Designing a minibinder against 8-oxo-dGTP diphosphatase

The target was 8-oxo-dGTP diphosphatase, with the sequence MKVIKVVAAIIHEDHKILIAKRNYGEFDGLFEFPGGKVEPGETGEEAIVREIQEEMHVDIAVERFYTNVQYDYPTFHLDMDCYLCHLEDHHLKLDAHSEVKWIDHDDPSIKWCPADTFVINTLIERGF

The starting minibinder was QLSEEERKKIREEYARLRKLYKREIKAWLEKHGITLAQLMTAAEKMGFPGFSYDKDLYKFFKDPENRKRILEIVRSQ

This is the structural model for those sequences.
């Protein structure tokens, strides 16, 4: 099975985290932690900075690795490293998402992409 | 495994390619009055798990039969 290496950002501020609603494809309308593929020649940290700049047009600083998610989709295996990050500016422009939310808790109204459920559950386990 | 100089060269080449891919895809989208979201949705329906403006999406996009099929899918929605 093909393995796709991706990175995601857990962007936090004032005890809230940023989540973003997908605007295309099978997961249109579902929430995720923003990110994307690692490109050749990049570390995971370099990739997440580039992905957030591309998708949301903001600069982030990576604080540390947070967790890894392994998830099997029907046609590929997702290998996703998640990094704890903070914003360096607040002028978001959304290219790949229809909205963002700052949340301080999970609730039933938030519909998650499958792999991202593991991220929010880990955040809850560790005291989010 | 790779030196920092080798990694930098690879990153710079991929950055250059991403600019080229974005320019060409955006021009086509504008020409046909469709959005990137519509393109990505159509590609996914065709079994392509591609992501925006990467090499694999660009190769998929450059195939004239794929472009034709993309337009058919977008127009049928």
């Amino acid at each position: 099975m093909k393995v796709i290496k991706v990175v995601a950002a857990i962007i936090h501020e004032d005890h809230k985290i940023l989540i973003a609603k997908r605007n295309y494809g099978e997961f249109d309308g579902l929430f995720e932690f923003p990110g994307g593929k690692v490109e050749p020649g990049e570390t995971g940290e370099e990739a997440i900075v580039r992905e957030i700049q591309e998708e949301m047009h903001v600069d982030i600083a990576v604080e540390r690795f947070y967790t890894n998610v392994q998830y099997d989709y029907p046609t590929f295996h997702l290998d996703m490293d998640c990094y704890l990050c903070h914003l360096e500016d607040h002028h978001l422009k959304l290219d790949a998402h229809s909205e963002v939310k700052w949340i301080d808790h999970d609730d039933p109204s938030i519909k998650w992409c499958p792999a991202d459920t593991f991220v929010i559950n880990t955040l809850i386990e560790r005291g989010f | 495994q790779l030196s920092e100089e080798e990694r930098k060269k690879i990153r710079e080449e991929y950055a250059r390619l991403r600019k080229l891919y974005k320019r060409e895809i955006k021009a086509w989208l504008e020409k046909h009055g469709i959005t990137l979201a519509q393109l990505m949705t159509a590609a996914e329906k065709m079994g392509f798990p591609g992501f925006s403006y990467d090499k694999d999406l660009y190769k998929f996009f450059k195939d004239p039969e794929n472009r034709k099929r993309i337009l058919e899918i977008v127009r049928s929605q």

All structures and binding effects here were computed, and none was measured in an experiment.

Round 1 put serine in place of Thr41 and glutamine in place of Glu44, both in the binder's second helix, and computed binding went down. In the starting design, the first parent, both residues had rested against the target's Gly25 and made hydrogen bonds to the backbone of its loop, Thr41 at Gly25 and Glu44 at Glu26. The variant could not be placed reliably, so their fate was unclear, and the starting design remained the parent.

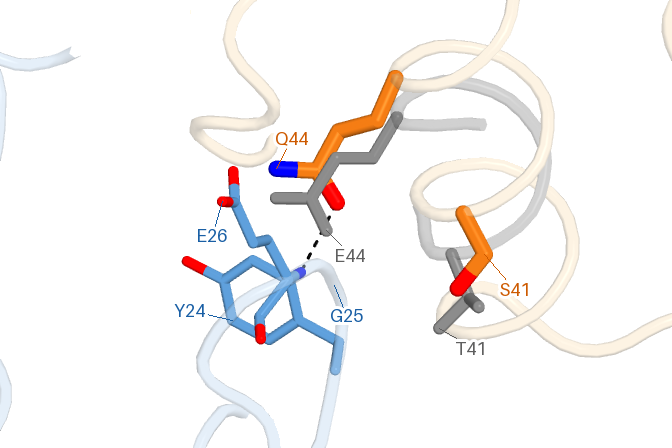
Binder Ser41 and Gln44 near target Tyr24, Gly25 and Glu26, with old side chains in gray, new ones in orange and target residues in blue. Each close-up shows one of several predicted models, with close polar atoms joined by dashes; the text goes by what most predictions agree on, which may be fewer bonds.

Round 2 tried glutamate in place of Arg7, in the first helix, with isoleucine in place of Ala37, in the second. The calculation strongly disfavored the pair and found no convincing arrangement. Arg7 had made a salt bridge with the target's Glu46 and a hydrogen bond to its Gly41 backbone, while Ala37 had touched the target's Tyr24. Reversing the charge beside Glu46 could have turned attraction into repulsion, though isoleucine may also have contributed.

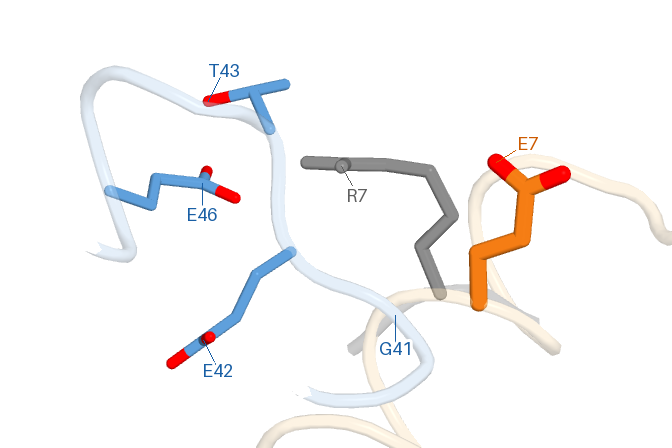
Glutamate in place of binder Arg7, overlaid on the parent's pose near target Gly41 and Glu46.

In round 3, leucine in place of both Arg18 and Phe51 was predicted to diminish binding sharply. Arg18, on the binder's first helix, had paired with the target's Glu54 while lying against its like-charged Arg50. The binder's loop residue Phe51 had leaned on target Ile4 and Lys37. The replacements removed a charge and an aromatic ring together, and no dependable structure emerged to separate their effects.

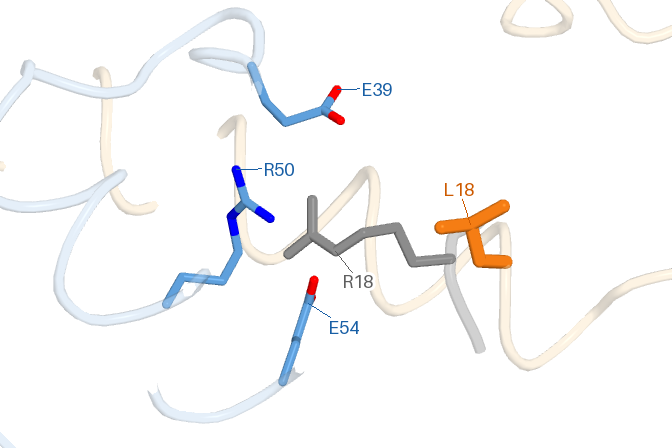
Leucine in place of binder Arg18, overlaid on the parent's pose near target Glu39, Arg50 and Glu54.

Round 4 combined alanine in place of Arg7 with methionine in place of Ala37, and computed binding fell steeply, leaving the binder's position uncertain. Alanine could offer neither the salt bridge to target Glu46 nor the side-chain hydrogen bond to Gly41. Methionine also added bulk near target Tyr24, so either replacement could have been responsible.

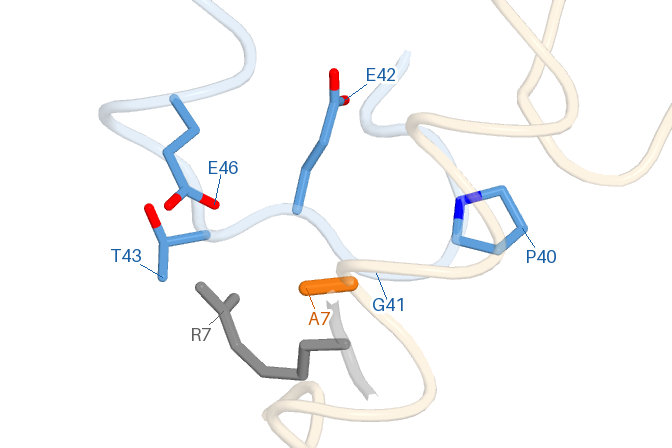
Alanine in place of binder Arg7, overlaid on the parent's pose near target Gly41 and Glu46.

Round 5 tested leucine in place of Arg18 alone, which was predicted to destabilize the complex greatly. Again there was no trustworthy placement, but this time a single replacement was enough. The salt bridge to target Glu54 apparently mattered more than any relief gained by removing a positive charge from beside target Arg50.

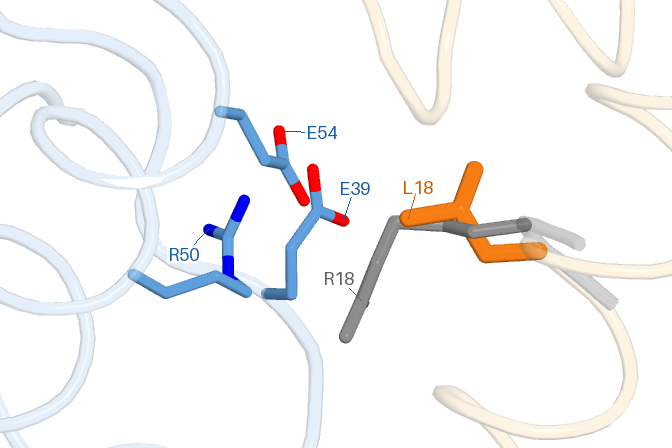
Leucine in place of binder Arg18, with target Glu39, Arg50 and Glu54.

Round 6 brought leucine in place of Ile10, tyrosine in place of Gly50 and methionine in place of Leu57. Computed binding rose sharply, and this design became the parent. Glycine in the binder's loop had made no lasting contact, whereas tyrosine lay against the target's Ile4, Val6, Lys37 and Phe76, a largely hydrophobic patch well suited to a ring. Nearby, binder Ser52 gained contact with Lys37 and Phe51 let go of Ile4.

The binder's Leu10 kept contact with target Gly41 but lost Pro40, and position 57, in the third helix, had no steady partner before or after. Tyrosine was therefore the likeliest source of the gain, although it was not tested alone.

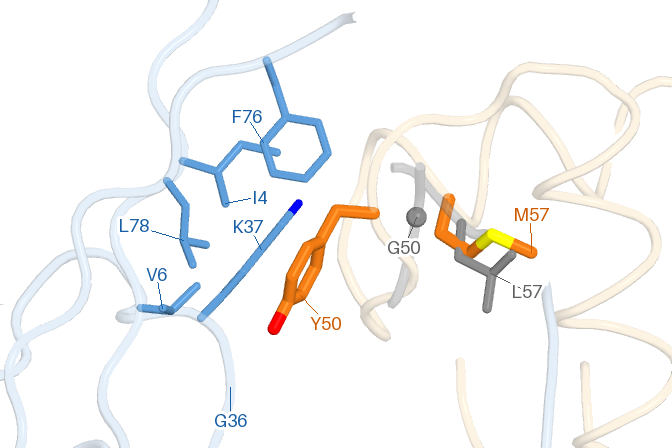
Binder Tyr50 and Met57, with target Ile4, Val6, Gly36, Lys37, Phe76 and Leu78.

Round 7 placed tryptophan in place of Arg7, lysine in place of Glu44 and phenylalanine in place of Tyr50. The set was heavily disfavored by the calculation, with no clear binding geometry. Phenylalanine preserved the ring that had covered the hydrophobic patch, but tryptophan could not pair with target Glu46, and lysine could not accept a backbone hydrogen bond from Glu26. The result thus said little about the tyrosine's hydroxyl.

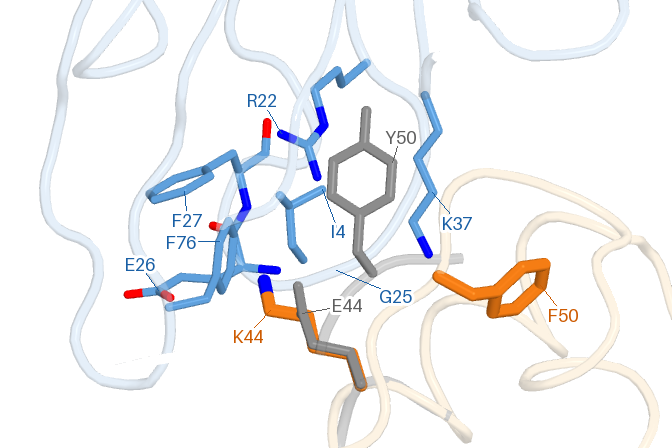
Binder Phe50 and Lys44, overlaid on the parent's pose near target Ile4, Gly25, Glu26, Lys37 and Phe76.

Round 8 used lysine in place of both Arg7 and Arg11, with valine in place of Ala37. Computed binding dropped a long way, and the complex could not be modelled with confidence. Both arginines had formed salt bridges with target Glu46, and Ala37 had sat against target Asn23 in this parent. Lysine kept the charge but lacked arginine's reach and broad hydrogen-bonding head; that, or crowding by valine, may explain the loss.

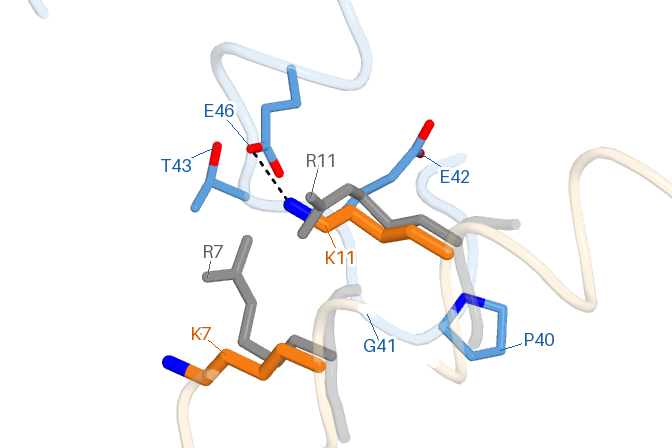
Lysines in place of binder Arg7 and Arg11, with target Gly41, Glu42 and Glu46.

In round 9, glutamate in place of Leu10, phenylalanine in place of Glu44 and aspartate's removal for alanine in place of Asp54 were predicted to diminish binding greatly. These binder positions had supplied packing on target Gly41, the hydrogen bond to Glu26 and a salt bridge with Lys37, respectively. Each new side chain was a poor chemical match for the old role, but with the binder's placement unresolved, none could be singled out.

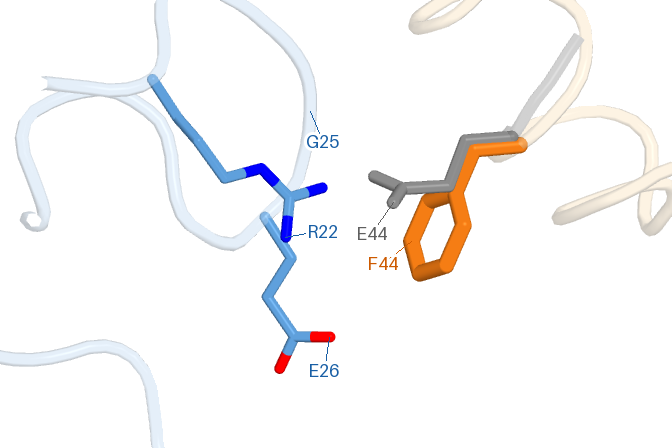
Phenylalanine in place of binder Glu44, overlaid on the parent's pose near target Arg22, Gly25 and Glu26.

Round 10 introduced lysine in place of Leu20, and computed binding stayed about the same. Neither side chain at this position in the binder's first helix made steady contact with the target, which fitted the lack of effect. The parent was kept.

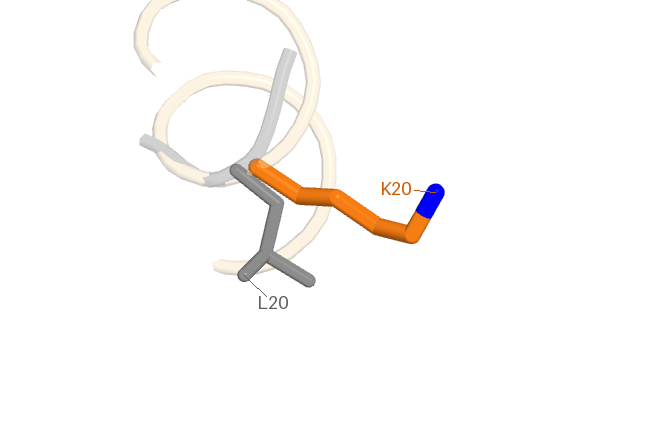
Lysine in place of binder Leu20, with no target residue close enough to be drawn.

Round 11 tried glutamine in place of both Arg7 and Glu44, with tryptophan in place of Tyr50. The combination was predicted to destabilize the complex severely and gave no reliable structure. Glutamine could still form hydrogen bonds, but not Arg7's salt bridge with target Glu46. Tryptophan might also have been too large for the patch around target Ile4 and Phe76.

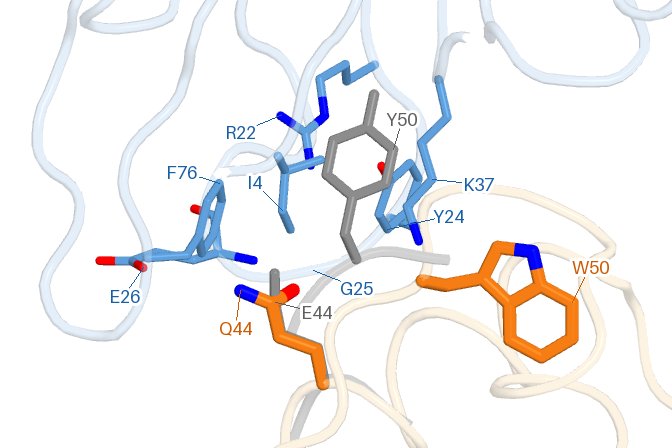
Binder Trp50 and Gln44, overlaid on the parent's pose near target Ile4, Gly25, Glu26, Lys37 and Phe76.

Round 12 combined tyrosine in place of Arg11, alanine in place of Tyr50 and arginine in place of Tyr53. Computed binding went far down, with no settled position for the binder. Arg11 had lain along target Gly41, Glu42 and Glu46, while the binder's loop residue Tyr53 had only grazed Glu39. Stripping the ring from the hydrophobic patch was a plausible cause, though not an isolated one.

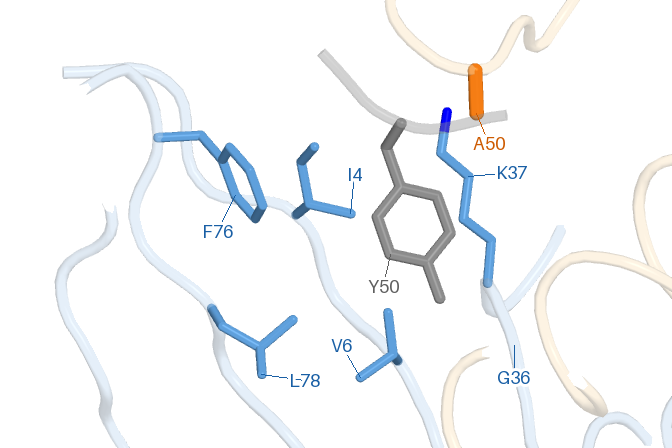
Alanine in place of binder Tyr50, overlaid on the parent's pose near target Ile4, Val6, Lys37 and Phe76.

In round 13, lysine in place of Met40 was predicted to boost binding, and the variant became the parent. Both side chains, on the binder's second helix, rested against the target's Tyr24, so the contacts did not explain the gain. Lysine can lay its carbon chain along a ring while leaving its charge in water, which may have suited this acidic target.

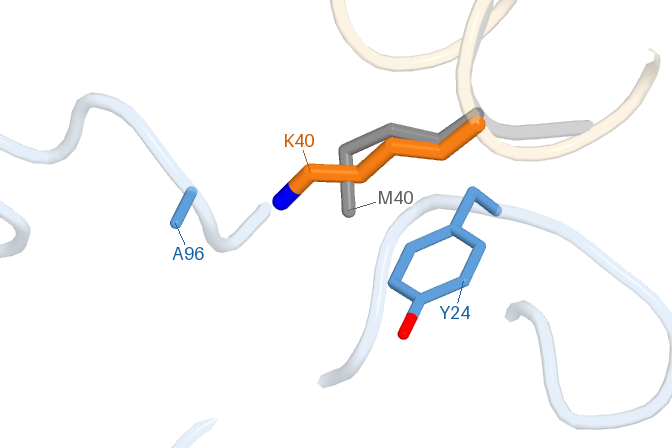
Lysine in place of binder Met40, with target Tyr24 and Ala96.

Round 14 put leucine in place of Ala37 and valine in place of Pro49, a pair the calculation strongly disfavored. Leucine kept alanine's contact with target Asn23. In the binder's loop, valine packed against target Phe76, which proline had only brushed, and Tyr50 gained a backbone hydrogen bond with target Lys37. However, binder Thr41 lost its packing on Gly25, and Glu44 came close to the target's like-charged Glu26. A disturbed second helix may have outweighed the new contacts.

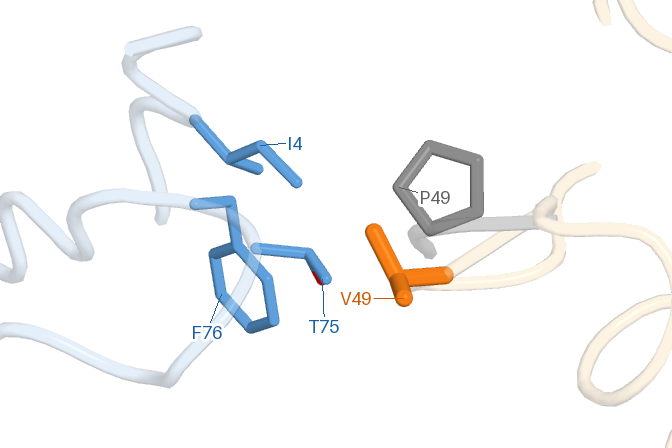
Valine in place of binder Pro49, with target Ile4, Thr75 and Phe76.

Round 15 brought valine in place of Arg7 and aspartate in place of both Ala37 and Glu44. Computed binding declined steeply, and no credible arrangement was found. Valine could not reproduce arginine's bonds to target Gly41 and Glu46, one aspartate added a charge beside target Asn23, and the other may have been too short to reach the Glu26 backbone.

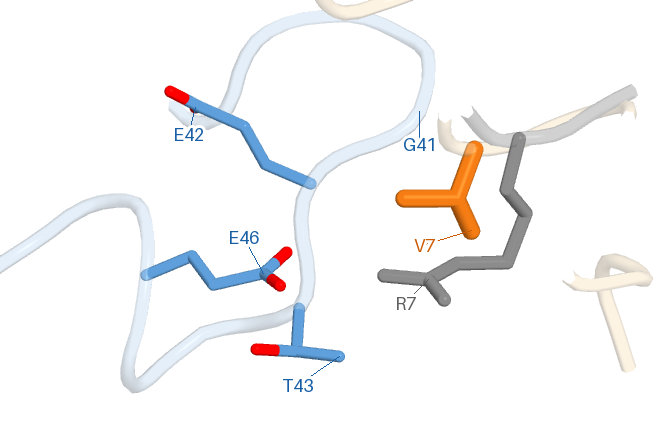
Valine in place of binder Arg7, overlaid on the parent's pose near target Gly41 and Glu46.

In round 16, histidine in place of Lys22 and tyrosine in place of Asp54 were predicted to diminish binding substantially. Lys22, in the binder's first helix, had scarcely reached the target's Glu54 in this parent. The binder's Asp54 had paired with target Lys37, despite sitting near the like-charged Glu39. Losing that salt bridge seemed the likelier cause, but the modelled complex was too uncertain to confirm it.

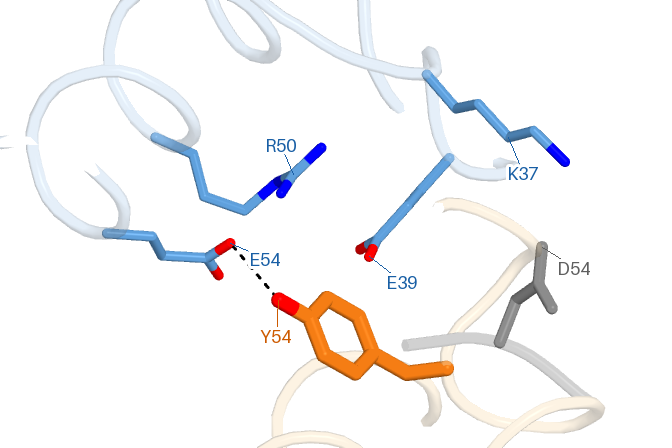
Tyrosine in place of binder Asp54, with target Lys37, Glu39, Arg50 and Glu54.

Round 17 tried methionine in place of Arg11 and threonine in place of Ser52, and computed binding went down markedly. Methionine still lay along target Gly41, Glu42 and Glu46, but without arginine's hydrogen bond to Gly41 or salt bridge to Glu46. Threonine kept serine's contact with target Lys37 and lost its hydrogen bond to Glu39. Binder Tyr50 reached target Leu78, while Asp56 lost a salt bridge to target Lys2. With polar contacts gone at several sites, the cause could not be narrowed to one.

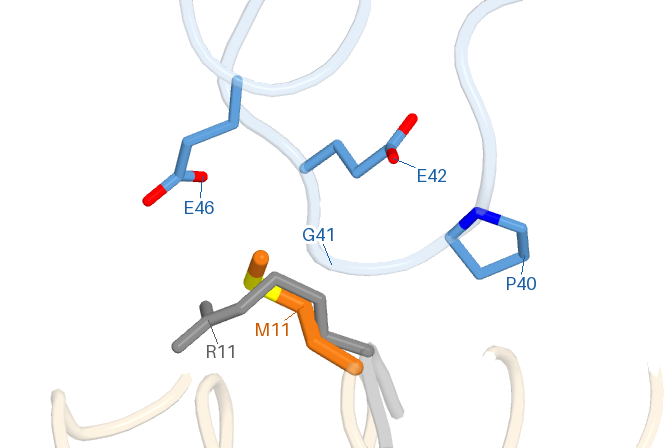
Methionine in place of binder Arg11, with target Pro40, Gly41, Glu42 and Glu46.

Round 18 paired valine in place of Arg11 with lysine in place of Leu20. The calculation favored this design, and it replaced the parent. Valine kept the packing on target Gly41 and Glu42 while giving up the Gly41 hydrogen bond and all contact with Glu46. Binder Arg7 now packed on Gly41, and Arg18 gained a salt bridge with target Glu51.

Lys20 again had no steady partner and had been neutral in an earlier parent, which pointed to valine. Arg11's salt bridge was evidently dispensable here, and a compact side chain may have let the helix settle in a way that longer ones did not.

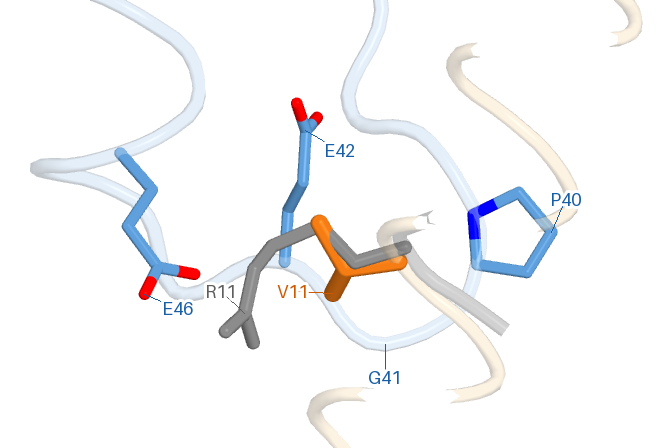
Valine in place of binder Arg11, with target Pro40, Gly41, Glu42 and Glu46.

That design was the best overall, with a confidently modelled interface and far better computed binding than the start. It carried Leu10, Val11, Lys20, Lys40, Tyr50 and Met57, in the sequence QLSEEERKKLVEEYARLRKKYKREIKAWLEKHGITLAQLKTAAEKMGFPYFSYDKDMYKFFKDPENRKRILEIVRSQ

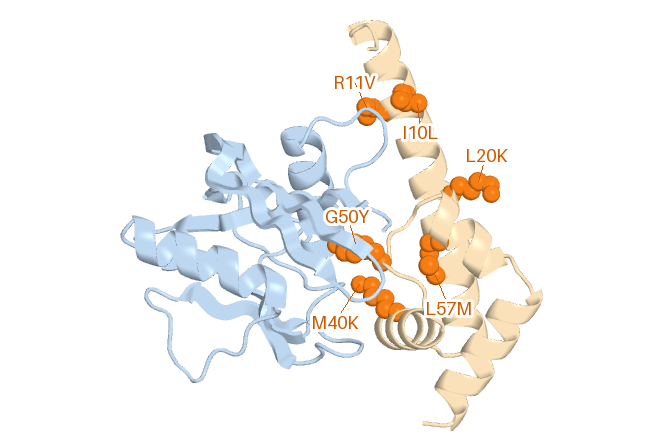
The final complex, with the target in pale blue, the binder in pale orange and side chains that differ from the start as orange spheres.

For this target, the predictions favored a first helix with arginine at position 18, facing the target's Glu39, Glu51 and Glu54, and arginine at position 7, facing Glu46 and the Gly41 backbone. The evidence was firmest for Arg18, since Arg7 was only ever replaced alongside other residues. Between them, the binder's Leu10, Val11 and Tyr14 supplied packing against the target loop from Pro40 to Glu42.

In the binder's loop, the favored designs had tyrosine at position 50 over target Ile4, Val6, Lys37 and Phe76, flanked by Pro49 and Ser52. Acidic Asp54 and Asp56 met the target's Lys37 and Lys2. On the second helix, the predictions favored lysine at position 40 against target Tyr24, a small alanine at 37 beside Asn23, and Thr41 and Glu44 to hydrogen-bond with the backbone of Gly25 and Glu26.

The calculations argued against removing either of the two retained arginines, enlarging Ala37, or replacing Glu44, Tyr50 or Asp54, though most of these warnings came from combined replacements.